Mutating a Minibinder Against Ribonuclease Z

The starting design was a 67-residue minibinder that lay with two helices against Ribonuclease Z from Flavobacteriia.

Target sequence: MIIEKTDIATVIRNEKLSILDFFSNFSKNYAKFKNENLILDFSKSKGVDKENILLFLPIVKQHKNNGRSIVIILNEIEADNFPDEIIVVPTLVEGIDIIEMENIERDLGF

Starting binder: MTQEEIIRILAKFLARQEERRDDASPSVRRYFRRFLKRNRKIFEELGRRDPGLRPALDALFRAIDRA

A model of the two together, with the target as the first chain:
Amino acid sequence: MIIEKTDIATVIRNEKLSILDFFSNFSKNYAKFKNENLILDFSKSKGVDKENILLFLPIVKQHKNNGRSIVIILNEIEADNFPDEIIVVPTLVEGIDIIEMENIERDLGF
Amino acid sequence: MTQEEIIRILAKFLARQEERRDDASPSVRRYFRRFLKRNRKIFEELGRRDPGLRPALDALFRAIDRA
Repeated sequence: MIIEKTDIATVIRNEKLSILDFFSNFSKNYAKFKNENLILDFSKSKGVDKENILLFLPIVKQHKNNGRSIVIILNEIEADNFPDEIIVVPTLVEGIDIIEMENIERDLGF
Repeated sequence: MTQEEIIRILAKFLARQEERRDDASPSVRRYFRRFLKRNRKIFEELGRRDPGLRPALDALFRAIDRA
């Protein structure tokens, strides 16, 4: 996992792991990230399907309950039939835009 | 968060939707529509307090409603 911290989010990139191995590593380390906005960047990942992404649903729900955003970058799968909690966008730029919108929403709602 | 910052971010989204037209991500479009819908009252209040924002907000809602 390649980790890059930015002003609005921590970007966690997968280049070499299977999604299952990435999920296992991310889950074991999740406590380190629980209070940050997160972008999980799978744009270089191979063999990613809907079932792989659905593995993240419990952590995504937990992260949203912590009051923080989590967005997945994947340019090969349309996200029409994912649960509303799972946000998949094709590019990092769009992922950043989603997080900025959610930061606005948190400010407006509180 | 300032009204200018909100409008700047929404304008960026509109510009990206226009640029990506036929290739636009359905998940981004769905998220944007849901975001505007669940915060509609707040955006309407902003347009009432700052009439200069109203045309941009109206255009945004029309663009999303067309999809």

The site was built around a target helix running from Val93 to Leu108, where acidic side chains mingled with the hydrophobic Ile98, Met101 and Ile104. The binder's first helix followed one flank, forming salt bridges to Glu94, Asp97 and Glu100. Its second helix reached from the target's short strand, Ile87 to Val89, across Met101 to Glu105 and Leu108.

Every verdict on binding came from a predicted interface score, and the structures too were computed, not measured. Each mutant was compared with the best design so far, which we call the template.

1. R30V/F32Q ranked worse than the starting design. In the binder, Arg30 had formed a salt bridge with the target's Asp84, and Phe32 had rested against the target's Met101. The mutant could not be placed reliably. Removing a charge and making a hydrophobic contact polar were both plausible costs, but the pair could not be separated.

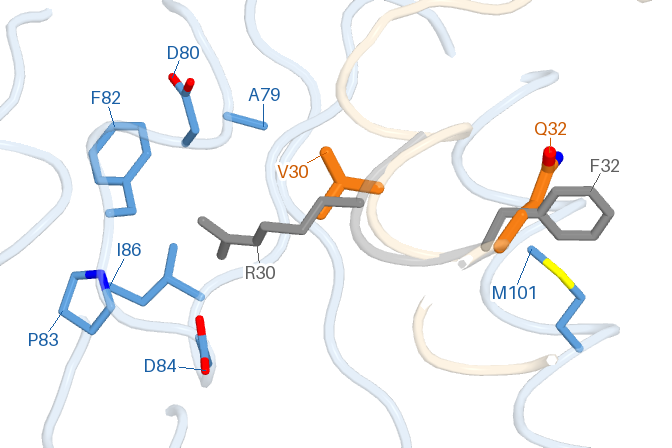
R30V/F32Q near the target's Asp80, Asp84 and Met101, with old side chains gray, new ones orange and target residues blue. Each close-up shows one of several predicted models, with close polar atoms joined by dashes; the discussion ignores those that don't recur across predictions.

2. F35L was inferior by the score. Phe35, on the binder's second helix, had covered the target's Met101 and Glu105, and with leucine the model found no convincing arrangement. Since leucine is also hydrophobic, the ring's size or flat shape probably mattered.

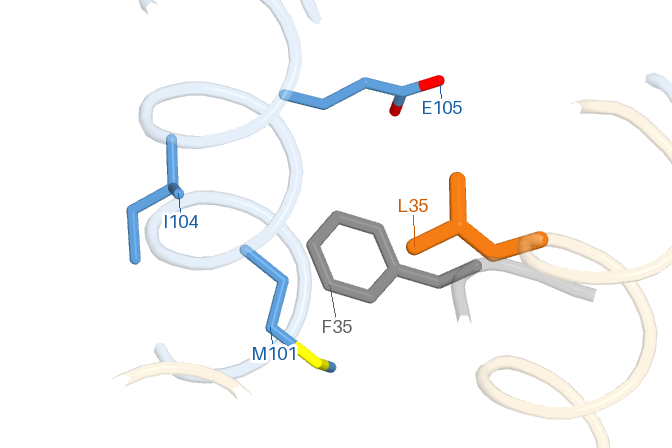
F35L beside the target's Met101, Ile104 and Glu105.

3. With K12F, the design ranked worse. Lys12, on the first helix, had paired with the target's Glu100, and the mutant's position on the target was uncertain. An uncharged ring was presumably a poor neighbor for that carboxylate.

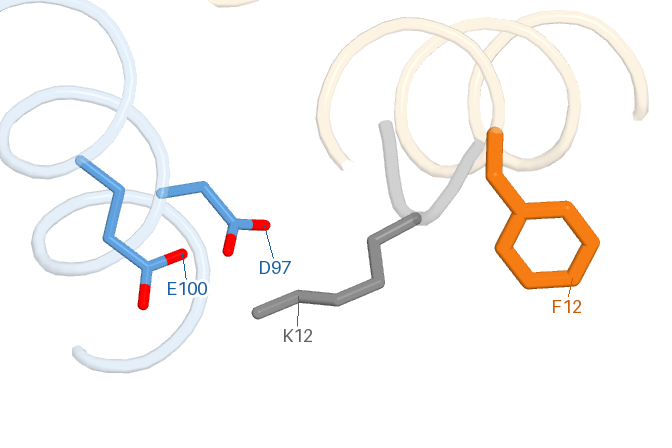
K12F laid onto the earlier pose, with the target's Asp97 and Glu100.

4. R40A left the ranking about where it was. Neither arginine nor alanine at this second-helix position kept a steady hold on the target. The binder's Tyr31 lost its contact with the target's Met101, at no evident cost. We kept the starting design.

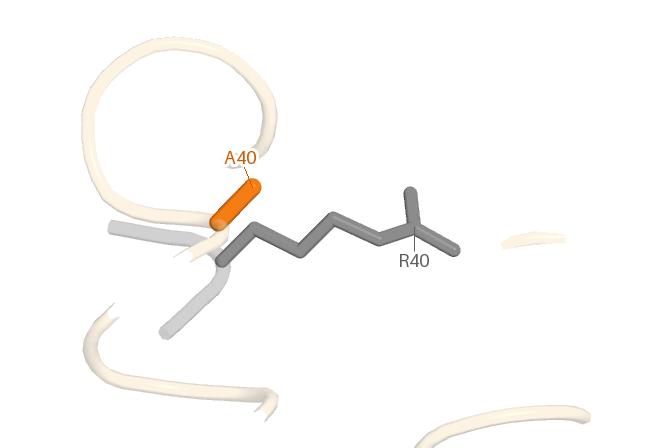
R40A, with no target residue close enough to draw.

5. F13L ranked better and became the template. Phe13, on the first helix, had touched the target's Asp97 and Met101, whereas leucine retained only Asp97. Elsewhere, the binder's Met1 reached Asn103 and its Arg30 let go of Asp84. The smaller side chain may have let the helix settle more comfortably, though the contacts alone did not explain the gain.

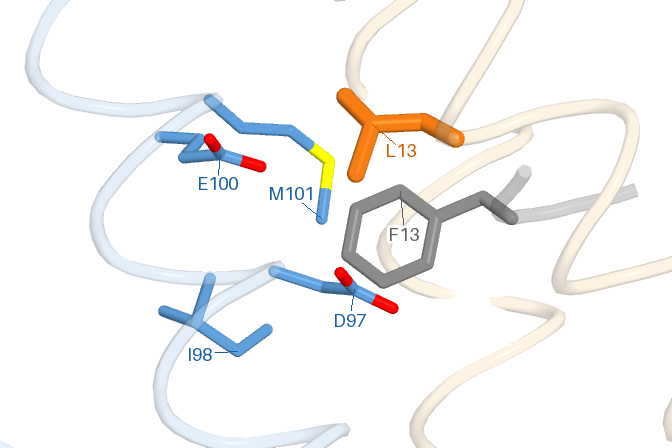
F13L among the target's Asp97, Ile98, Glu100 and Met101.

6. L46A proved inferior to the new template. Position 46, on the second helix, had no lasting target contact in either form. Yet the binder's Met1 lost Asn103 and Asp107 and its Ile9 lost Glu100, while Arg20 gained a salt bridge to Asp97. Leu46 may have helped hold the binder's own helices in position.

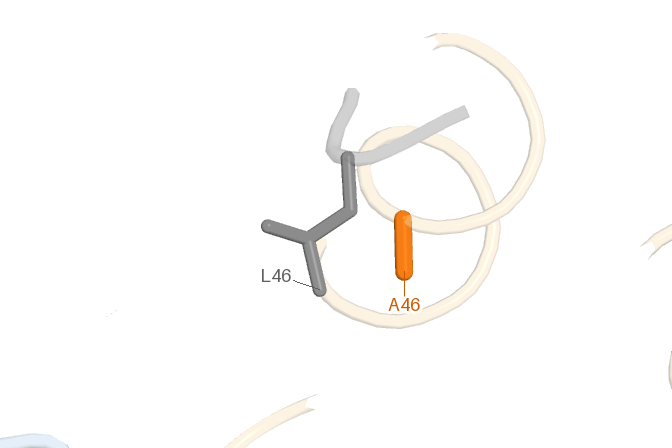
L46A, with the old binder laid onto the new pose and no target residue near enough to show.

7. F35H ranked far worse. In the template, Phe35 lay against the target's Met101, Ile104 and Glu105, and with histidine no dependable complex emerged. Histidine offered a ring, but a smaller, polar one. Taken with leucine, this suggested that the site wanted both breadth and hydrophobicity.

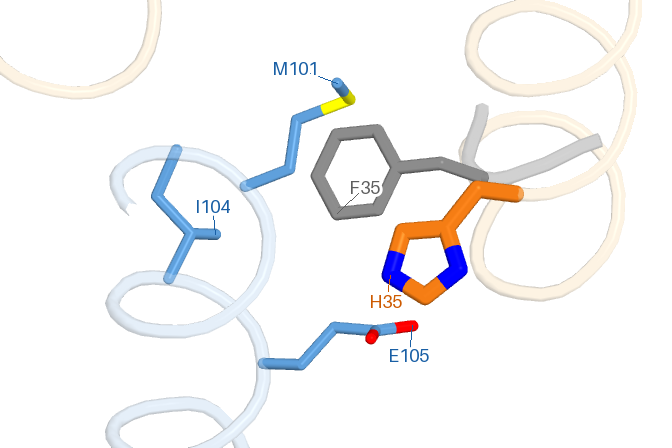
F35H overlaid on the earlier pose, near the target's Met101, Ile104 and Glu105.

8. The double mutant R16Q/N39Q was far inferior by the score. The binder's Arg16 had leaned on the target's Val93 and formed a salt bridge with Asp97, while Asn39, on the other helix, had hydrogen-bonded to Glu105. The mutant's placement was unreliable. One mutation removed a charge and the other lengthened a hydrogen-bond donor, and either could have been responsible.

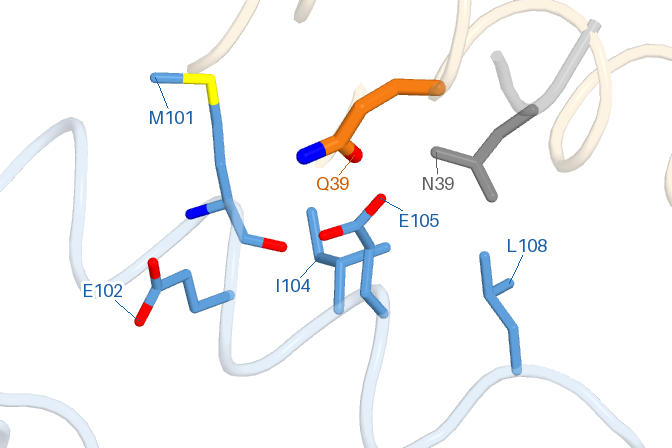
N39Q overlaid on the earlier pose, with the target's Met101, Glu105 and Leu108.

9. Q3L ranked worse as well. Neither side chain, near the start of the first helix, engaged the target consistently. The only loss was the contact between the binder's Met1 and the target's Asn103, which left the result largely unexplained.

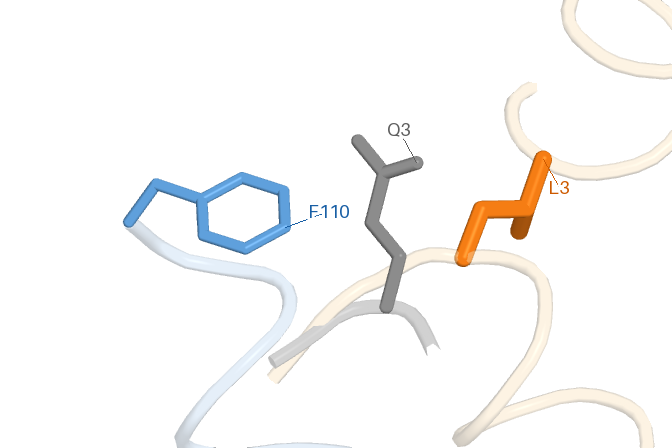
Q3L and the target's Phe110.

10. I9R ranked far better, and we carried it forward alongside F13L. Ile9, on the first helix, had packed against the target's Glu100 and Ile104. Arginine kept Ile104 and made salt bridges to both Glu100 and Asp107. Its long stem and charged tip seemed well matched to a hydrophobic spot between two acids. The binder's Gln17 also gained a hydrogen bond to Asp97 and a contact with Met101, and Leu13 reached Ile104. Among the losses was the bridge from Lys12 to Glu100, a role arginine apparently took over.

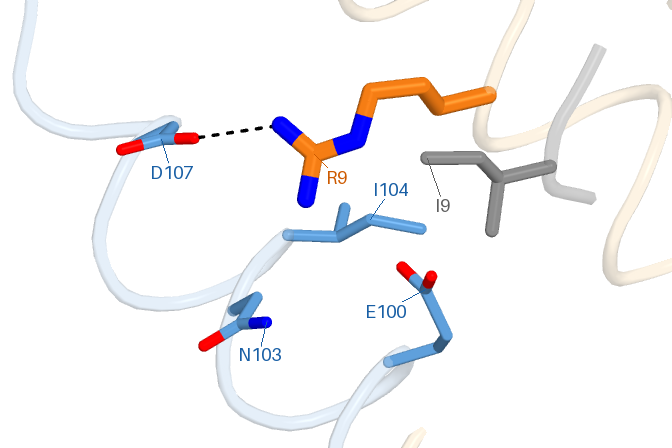
I9R with the target's Glu100, Asn103, Ile104 and Asp107.

11. For V28F, the ranking was worse. Val28, early in the second helix, had sat against the target's Val89 and Glu94. Phenylalanine left Val89 and spread over Glu94, Asp97, Ile98 and Met101, while the binder's Gln17 lost Met101 and its Phe43 lost Leu108. The rigid ring may have wedged the partners apart despite touching more residues itself.

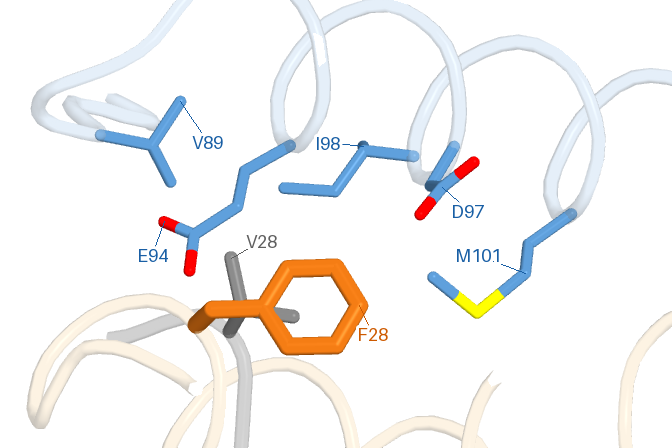
V28F among the target's Val89, Glu94, Asp97, Ile98 and Met101.

12. Y31Q ranked about level with the template and was not adopted. Tyr31, on the second helix, had touched the target's Ile87, Ile98, Met101 and Glu102, with a hydrogen bond to the last. Glutamine kept only the two isoleucines. Well connected as tyrosine looked, its ring and hydroxyl appeared dispensable.

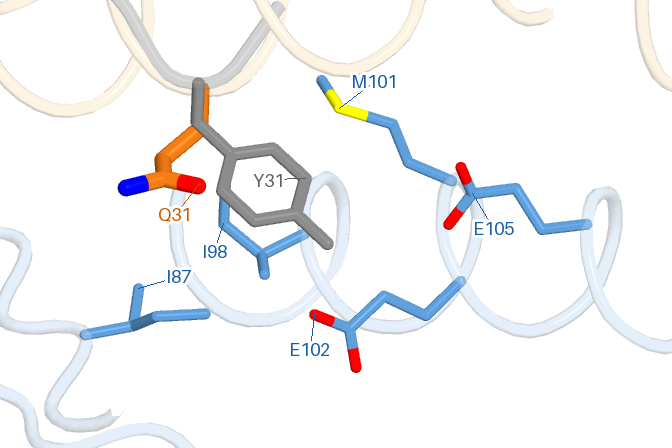
Y31Q with the target's Ile87, Ile98, Met101 and Glu102.

13. I42N came out inferior. Ile42, farther along the second helix, had made a hydrophobic contact with the target's Leu108, and asparagine met Phe110 instead. The first helix's contacts also shifted, and Arg9 lost its bridge to Asp107. A small polar amide was probably a poor way to secure this end of the interface.

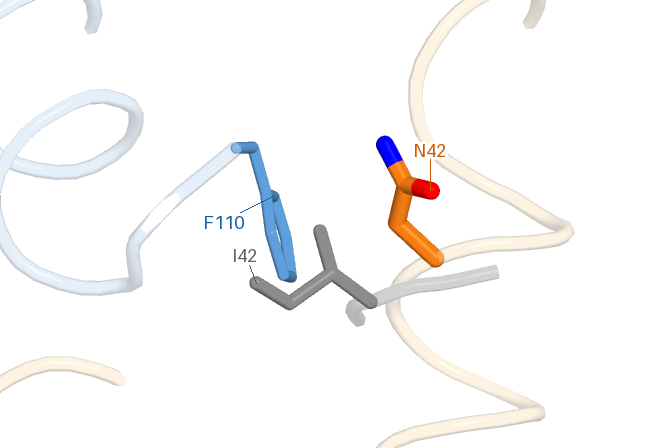
I42N near the target's Phe110, with the old binder laid onto the new pose.

14. I6R/R34W ranked far worse. On the first helix, Arg6 kept isoleucine's contacts with the target's Asp107 and Leu108 and added Ile104, but formed no salt bridge. On the second, Arg34 had bridged to Asp84 in this template, whereas tryptophan found no steady partner. Arg9 also lost Asp107. Competition between neighboring arginines and the lost Asp84 pairing were both possible causes.

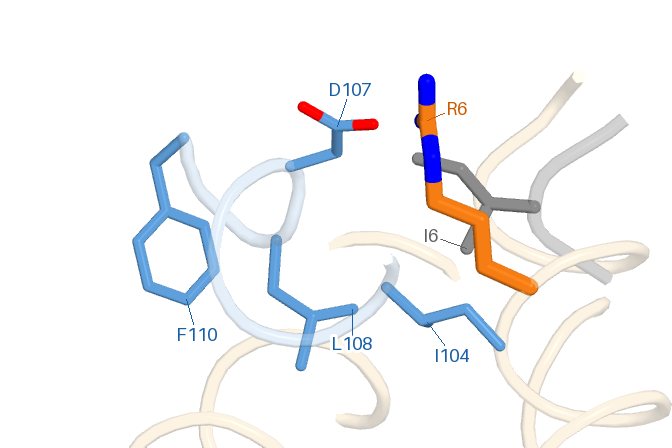
I6R beside the target's Ile104, Asp107, Leu108 and Phe110.

15. By the score, S27K/F35Y was far inferior. The binder's Ser27 had hydrogen-bonded to the backbone of the target's Val88, and Phe35 had covered Met101 and Glu105. The model could not seat the mutant with confidence. Lysine may have been too long for that backbone bond, and tyrosine added a polar hydroxyl at an already sensitive position, but neither was tested alone.

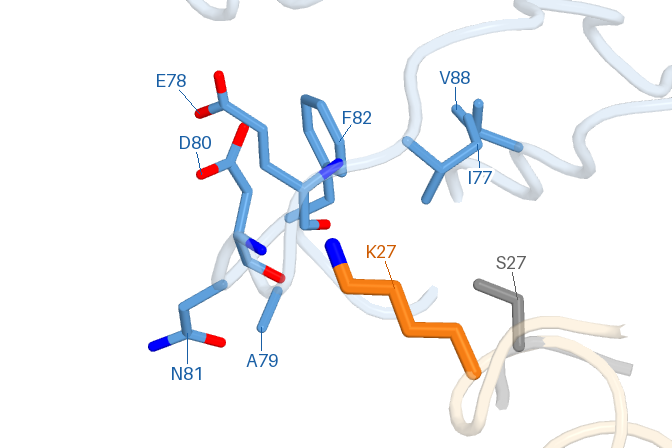
S27K laid onto the earlier pose, near the target's Glu78, Ala79, Asp80 and Val88.

16. M1P/S27T was superior by the score, and both mutations joined the template. At the binder's N-terminus, proline touched the target's Asp107 as methionine had. At the start of the second helix, threonine kept the hydrogen bond to the Val88 backbone and added packing against Ala79 and Val89. The binder's Leu10 also reached Ile104, and Val28 reached Ile98. Threonine's extra methyl offered an appealing explanation, although proline's share remained unknown.

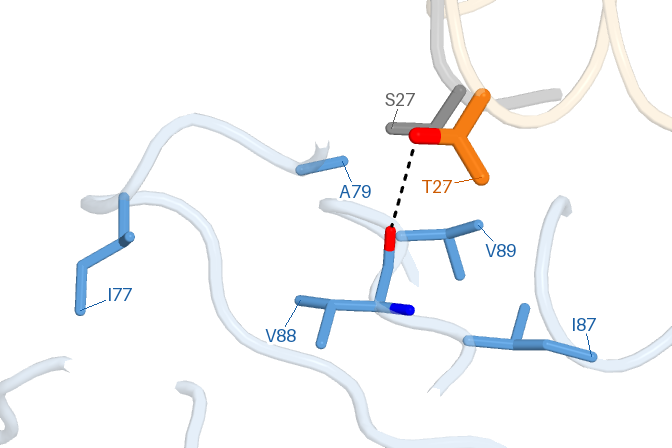
S27T with the target's Ala79, Ile87, Val88 and Val89.

17. F32N ranked far worse than this template. Asparagine still touched the target's Met101, as Phe32 had, but the binder's Val28 lost Val89 and its Ile42 lost Leu108. New salt bridges, from Arg16 to Glu100 and Arg34 to Asp84, did not compensate. The ring may have both shielded Met101 and braced the second helix, which would also fit the earlier mutant containing F32Q.

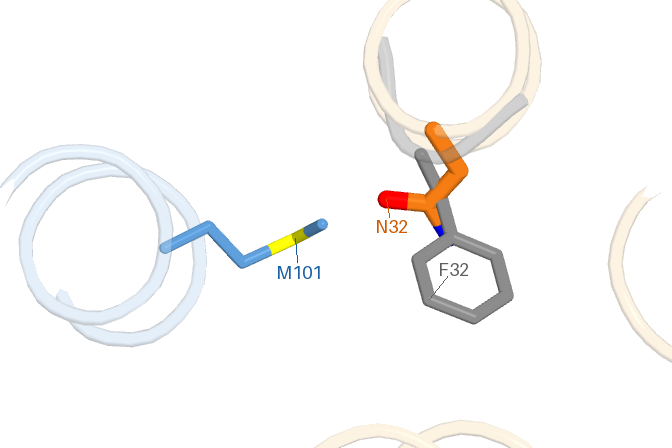
F32N against the target's Met101.

18. V28M/N39R ranked much the same as the template, which we retained. Met28 kept the target's Glu94 and Ile98 but traded Val89 for Met101. Arg39 replaced asparagine's hydrogen bond to Glu105 with a salt bridge and reached Phe110, while the binder's Phe43 lost Leu108. Both mutations may have been neutral, or their effects may have cancelled.

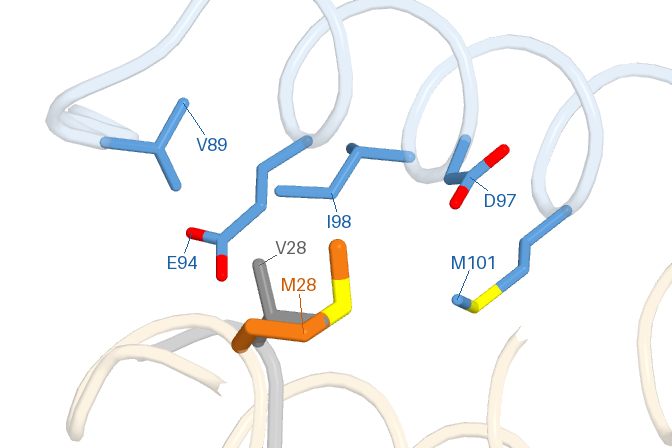
V28M among the target's Val89, Glu94, Ile98 and Met101.

The best design overall was therefore M1P/I9R/F13L/S27T. It ranked far better than the start, and its interface was predicted with confidence.

Final binder: PTQEEIIRRLAKLLARQEERRDDASPTVRRYFRRFLKRNRKIFEELGRRDPGLRPALDALFRAIDRA

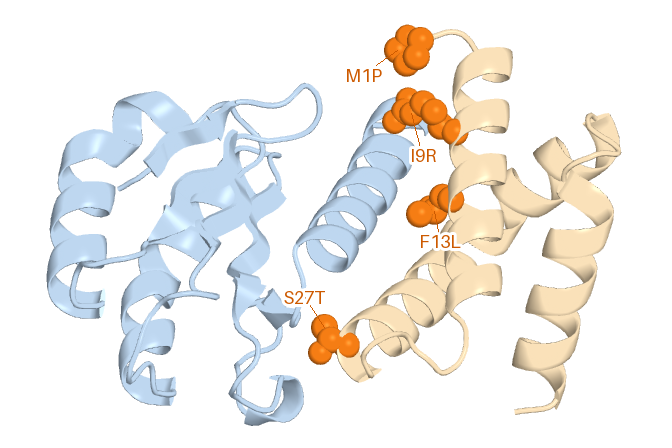
The final complex, with the target pale blue, the binder pale orange and side chains that differ from the start as orange spheres.

So what did this target want? The predictions favored hydrophobic cover over its Met101, Ile104 and Leu108, bordered by positive charges. The binder's Phe32 and Phe35 appeared to carry the center, with leucine preferred to phenylalanine at 13 and isoleucine preferred to asparagine at 42. The clearest single gain in predicted binding came from Arg9, spanning the target's Glu100 and Asp107.

In the final model, the binder's Arg16, Gln17 and Arg20 met Asp97, Arg38 and Asn39 met Glu105, and Arg30 met Asp80, though their separate worth was not established. Beside the target's strand, the predictions were consistent with a small hydroxyl side chain at 27, bonded to the Val88 backbone, and an aliphatic one at 28. Position 31 tolerated glutamine, and 40 tolerated alanine.

The predictions argued against polar residues at 32, 35 and 42, leucine at 35, and phenylalanine at 12 or 28. They also favored keeping Gln3 and Leu46, even though neither had a steady contact with the target.